The surface that this binder covered on DNA polymerase III subunit chi from Methylococcus was a stretch of helix and the loop after it, where a tryptophan and a phenylalanine lay among backbone groups and charged side chains.

Target sequence: MTRVDFYLLPAGESLLSYACRLTEKAYRQGHTVFLVTDTDDEAAQLDDMLWTFRQGSFVPHRAVTGHTAAGPCPVAVGREPPVGFDDVMINLGSAVPEAFRRFRRVIELVGPDDAARALKREHFRHYRSEGLSPTMVDLEAEASPFRRVGYH

Starting minibinder, 64 residues: MTEEDKAAVKAEVEKMFPALRKGKISQGGILQALRRKFPDFDEVDLKDAAQQAMIEVDQEEKDR

Backbone model:
């Protein structure tokens, strides 16, 4: 059964930078990751950030277009998850991909602005209509002293 | 991109990967060095070859 988590980012946190760090953590834990964007230009931007977001990071990744297979990289970025990705999906896009049920875990990243939160409430309702029980994680509350440091 | 071209890219990645592991450069730094060395390779092909090379080099070091 797909697990769905919504991560509410604190004010001042870059959505794309956080996505890169989350992806690195998942990759280091032995997971494959697909990051979903709305456009090929957004995918290219995130692809570029994965190349540069941290000195010494090693996150093997590629941008994919259309529905082609991702090749050998354990991380990929694109509009549509290709066949071969079934572990972690990080959704940065405005829609929920139909293939989301294929994944063990779906992470919805929620920016701090009202439009982003409204959109992600629509995603939350969508997952519930599919019979899932998504959870909400407020990263600002989790960032207080004595939070579970090392989870991200 | 020929197999010879891919091998040339991998040889350059092998030289730089220790600096990556020490936190001295990013994957993007490796890519920039490859762009300078191989200015005529297609950008998408070069990125793909670089990622494949880094995966292989990383795996070879883990197998030791």

All structures and binding effects here were predicted, and experiments might show otherwise.

The binder's Leu31 lay against the target's Trp51, its Phe17 and Leu20 against the target's Phe58, and its Gln27 and Met54 against both rings. Binder residues 25 to 28, leading from a loop into the second helix, made backbone hydrogen bonds to the target, while the third helix supplied salt bridges. Each candidate was built on the working design, the best so far.

The first candidate carried arginine in place of Lys47, a third-helix residue that paired with the target's Asp47 and leaned on its Trp51. With this replacement, the predicted association seemed to deteriorate. Arginine kept both contacts and added a salt bridge to target Asp48, so the contacts did not explain the loss.

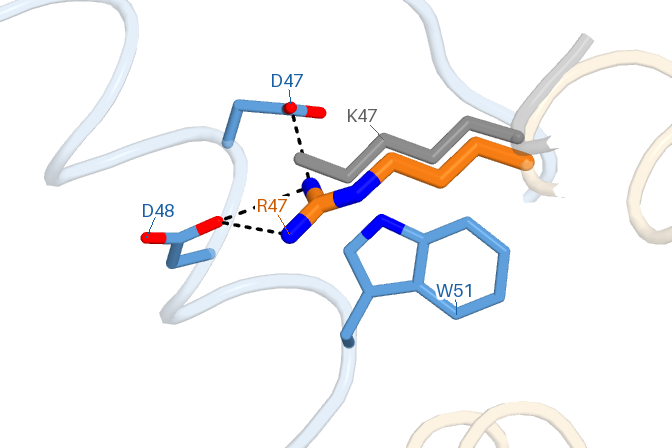
Arginine (orange) in place of Lys47 (gray), with target Asp47, Asp48 and Trp51 (blue). In every panel, a dashed line is a polar contact in that particular model; the description keeps to bonds found in a majority of the models.

Next came arginine in place of Gln51, which from the same helix touched the target's Trp51, Pro60 and His61 and hydrogen-bonded to the histidine's side chain and backbone. In brief, the prediction was far worse. Arginine kept the backbone bond but shifted to target Arg62 and Cys73, probably giving up useful packing for a position beside another positive charge.

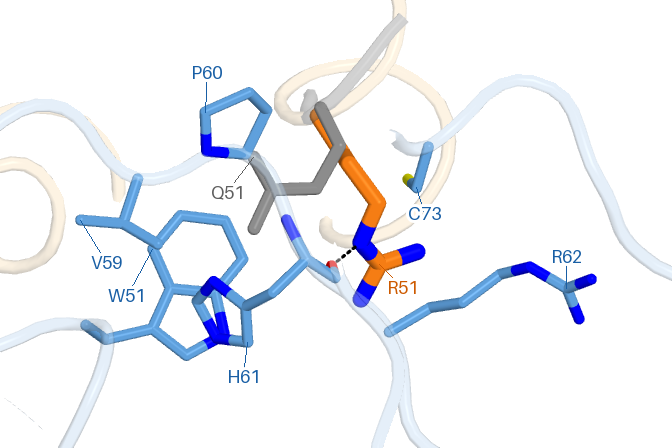
Arginine in place of Gln51, with target Trp51, Pro60, His61 and Arg62.

In the binder's loop, threonine was put in place of Ser26, which met target Gln55 through packing and a backbone hydrogen bond. This candidate was predicted to bind more tightly and became the working design. Threonine preserved those contacts and also reached target Thr52, plausibly through its extra methyl group.

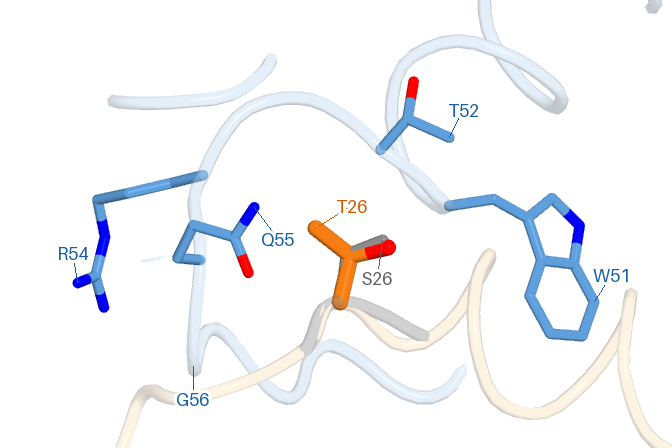
Threonine in place of Ser26, with target Thr52 and Gln55.

Arginines were then placed together at Lys47 and Gln51, the binder's partners for target Asp47 and His61 respectively. The modelled association seemed to deteriorate sharply. Binder Arg47 bridged to target Asp47 and Asp48, but binder Arg51 lay near the like charge of target Arg62, a probable source of repulsion. The binder's loop also lost its backbone bonds to target Gln55.

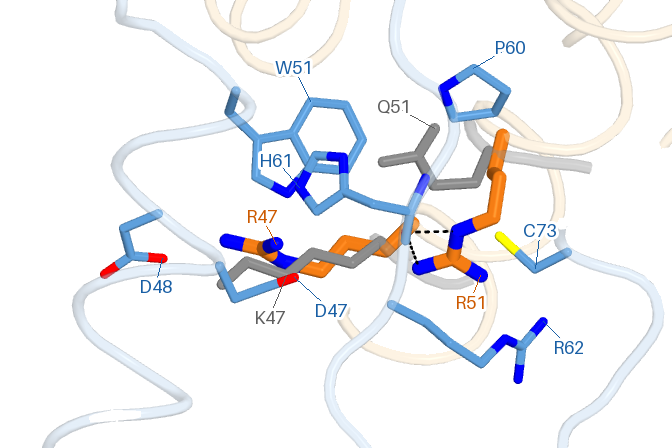
Arginines in place of Lys47 and Gln51, with target Asp47, Asp48, His61 and Arg62.

Another candidate combined phenylalanine in place of Gln27 with asparagine in place of Lys47. The glutamine had touched both target rings and bonded to the backbone of target Trp51 and Val59, while the lysine had paired with target Asp47. The computed verdict was much worse. The binder could not be placed reliably, and ring bulk or a forfeited salt bridge might have been responsible.

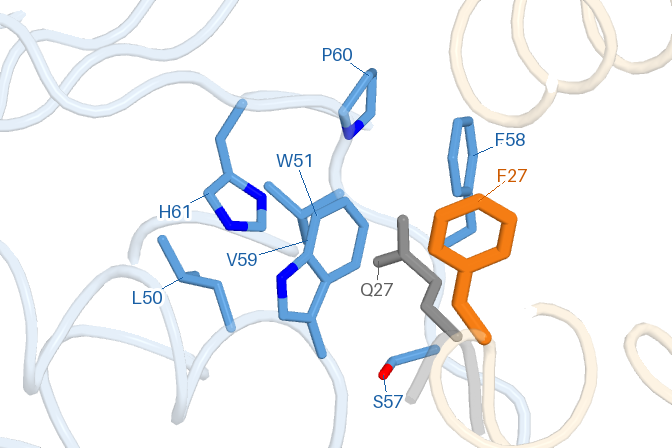
Phenylalanine in place of Gln27, with target Trp51, Phe58 and Val59.

Leucine was tried in place of Met54, the third-helix residue spanning the target's Trp51 and Phe58. Binding was expected to be far looser than with the working design. No dependable arrangement emerged; perhaps the shorter, branched leucine could not reach both rings as flexible methionine had.

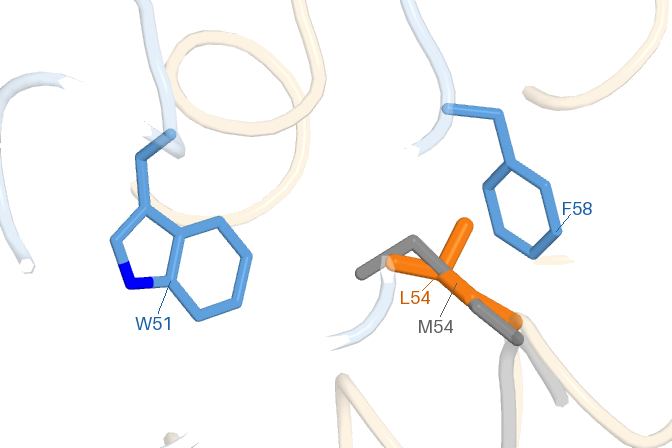
Leucine in place of Met54, with target Trp51 and Phe58.

Aspartate in place of Gln27 altered the residue that lay on both target rings and bonded to the backbone of target Val59. The predicted association weakened greatly, and the binder's position was uncertain. A short carboxylate, unable to donate a hydrogen bond and costly to remove from water, probably suited this aromatic setting poorly.

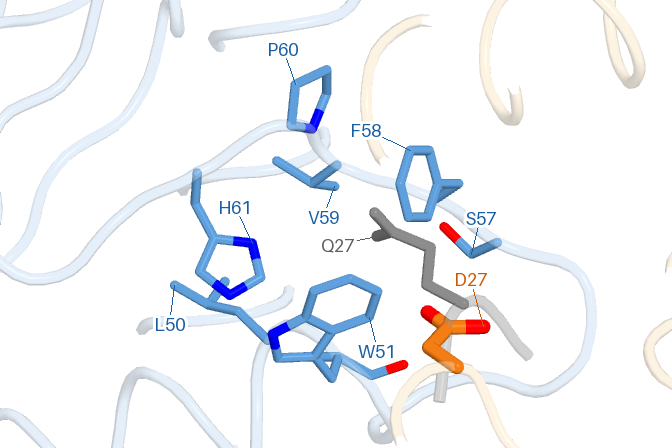
Aspartate in place of Gln27, with target Trp51, Phe58 and Val59.

Late in the third helix, glutamate was put in place of Asp58, which rested against the target's Phe58. The prediction, in short, was far worse. Glutamate still touched that ring and gained a hydrogen bond to target Tyr27, leaving no evident cause among the contacts.

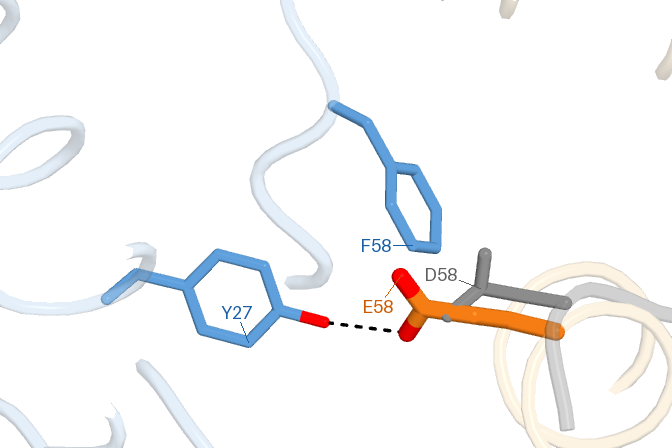
Glutamate in place of Asp58, with target Tyr27 and Phe58.

Asparagine in place of Gln51 shortened an amide that, in the working design, touched target Trp51, Pro60, His61 and Cys73. Much looser binding was predicted. Asparagine kept the bond to the histidine's backbone but lost its other contacts with that residue, suggesting insufficient reach. Elsewhere, binder Gln27 gained packing against target Val59, and binder Ile25 lost a backbone bond to target Gln55.

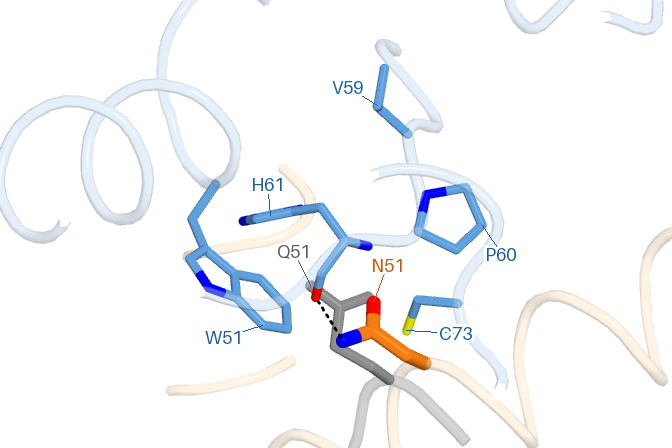
Asparagine in place of Gln51, with target Trp51, Pro60, His61 and Cys73.

Leucine in place of Asp58 put a hydrocarbon where an acid had met the target's Phe58. With it, the computed association seemed to deteriorate severely, and no trustworthy complex was obtained. Taken with the glutamate result, this hinted that aspartate's particular size and polarity mattered.

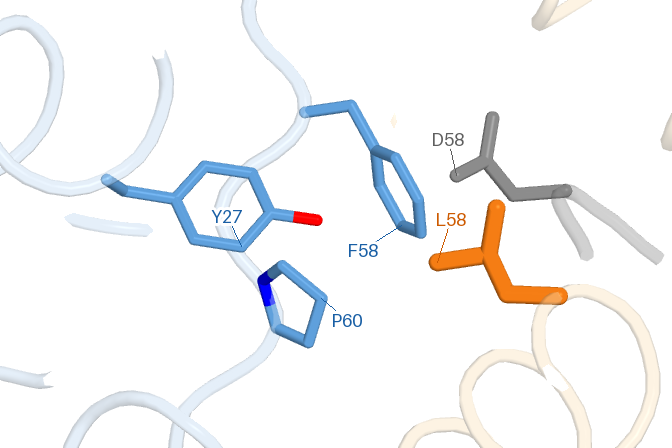
Leucine in place of Asp58, with target Tyr27, Phe58 and Pro60.

Glutamate in place of Gln27 and arginine in place of Gln51 changed the amides bonded to target Val59 and His61 respectively. The pair was summed up by the prediction as far worse. The binding geometry was unresolved, and since this arginine had been very damaging alone, glutamate's share could not be judged.

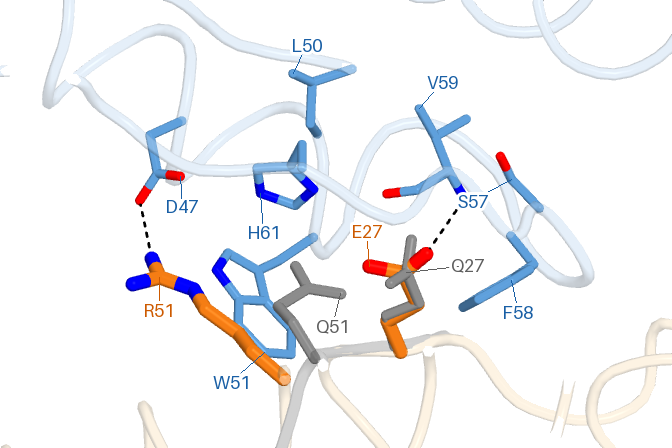
Glutamate and arginine in place of Gln27 and Gln51, with target Trp51, Phe58, Val59 and His61.

The next candidate had serine in place of Glu43, a third-helix residue without lasting target contact, and methionine in place of Gln51, the neighbor of target Trp51, Pro60, His61 and Cys73. It was predicted to bind more tightly, and both replacements entered the working design. Methionine lay against the first three of those residues without hydrogen bonds, serine found no steady partner, and the binder's loop lost its backbone bonds to target Gln55. A long, uncharged chain may have packed well enough to compensate, though neither replacement was tested alone.

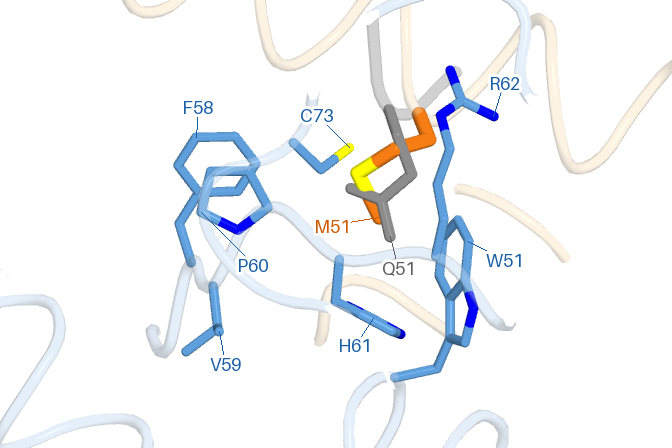
Methionine in place of Gln51, with target Trp51, Pro60 and His61.

Leucine was then put in place of Val44, another third-helix residue with no persistent target contact. The modelled association seemed to hold, and the working design kept valine. Leucine likewise made no steady contact, which probably explained the indifference.

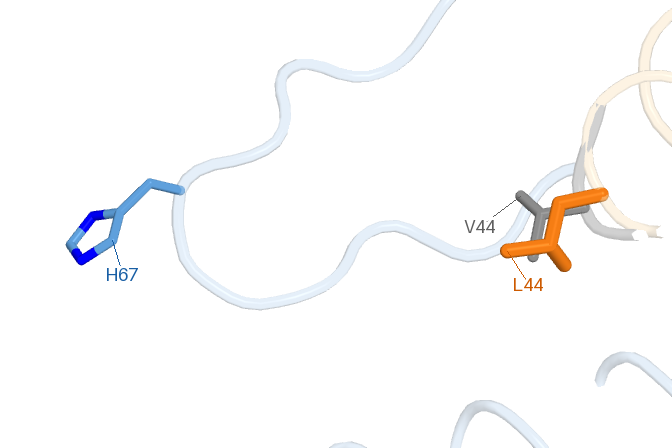
Leucine in place of Val44, with target His67.

Asparagine in place of Met51 changed the side chain now lying on target Trp51, Pro60 and His61. Put briefly, the forecast was much worse. No reliable placement was found, but the result agreed with the earlier inference that asparagine was too short here.

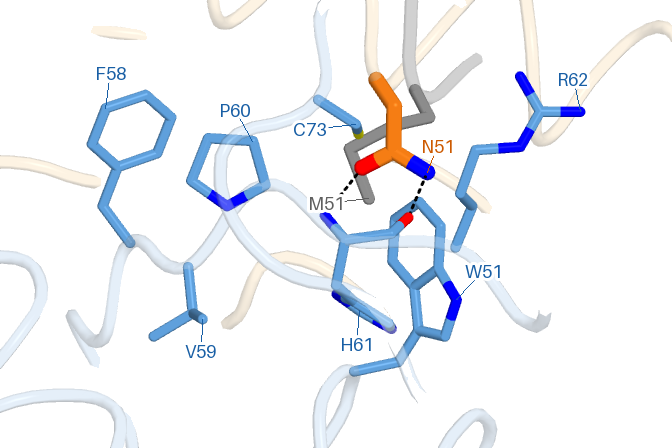
Asparagine in place of Met51, with target Trp51, Pro60 and His61.

Methionine was tried in place of Gln27, which still touched both target rings and bonded to the backbone of target Val59. Tighter binding was predicted, and this became the working design. Methionine retained the ring contacts and the backbone bond to target Trp51, and exchanged the bond to Val59 for packing. A flexible, nonpolar chain of similar length apparently suited these surroundings better than an amide.

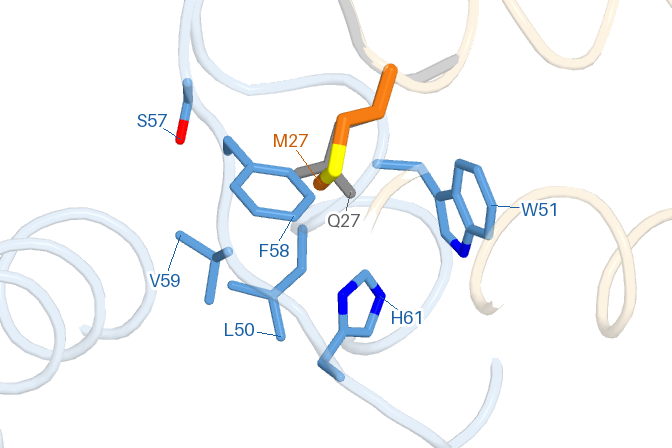
Methionine in place of Gln27, with target Trp51, Phe58 and Val59.

Arginine in place of Met27 changed that same contact with target Trp51, Phe58 and Val59. The predicted association fell off steeply, leaving no well-defined complex. Arginine's length and charge were probably both hard to accommodate there.

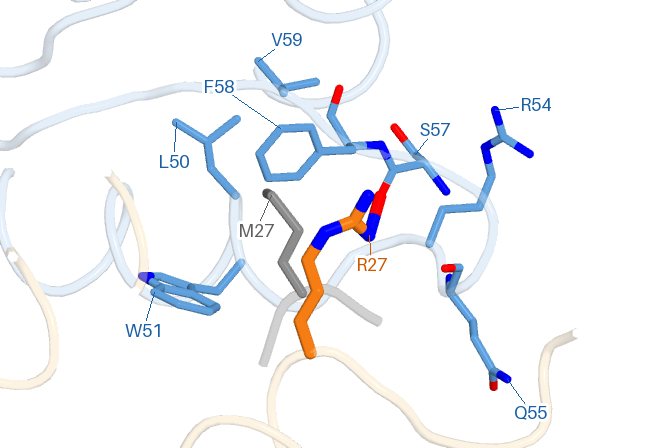
Arginine in place of Met27, with target Trp51, Phe58 and Val59.

The best design overall therefore carried Thr26, Met27, Ser43 and Met51. It was predicted to bind far better than the starting design, and its interface was modelled with confidence.

Final sequence: MTEEDKAAVKAEVEKMFPALRKGKITMGGILQALRRKFPDFDSVDLKDAAMQAMIEVDQEEKDR

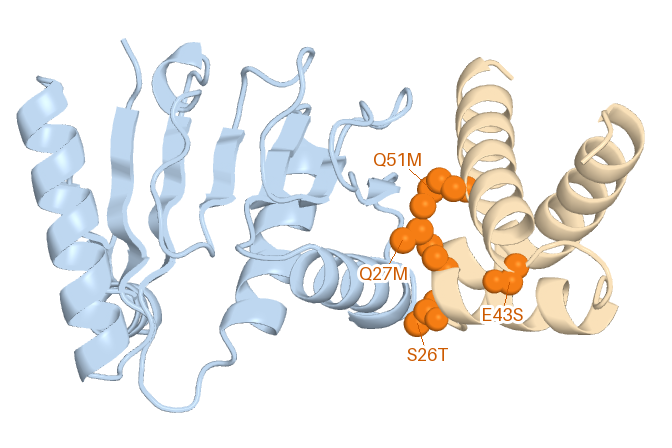
The final complex, with the target pale blue, the binder pale orange and side chains that differ from the start as orange spheres.

The predictions favored a binder that covered the target's Trp51 and Phe58 with closely fitted, mostly nonpolar side chains. Binder positions 27, 51 and 54 did best with long, unbranched, uncharged methionine, although the gain at 51 came jointly with Ser43. The binder's Phe17, Leu20, Leu31 and Ile55, never varied, completed the nonpolar cover, while the backbone of its residues 25, 27 and 28 bonded to target Gly56 and Trp51. Around this center, the preferred binder had threonine at 26, aspartate at 58 and lysine at 47 facing the target's acids, and it retained Asp48 opposite target Arg62.

The predictions disfavored charge at binder position 27, arginine at 47 or 51, asparagine at 51, leucine at 54, and glutamate or leucine at 58. Neither an extra polar contact nor a more hydrophobic side chain guaranteed a predicted gain; length and shape appeared to matter as much as chemical class.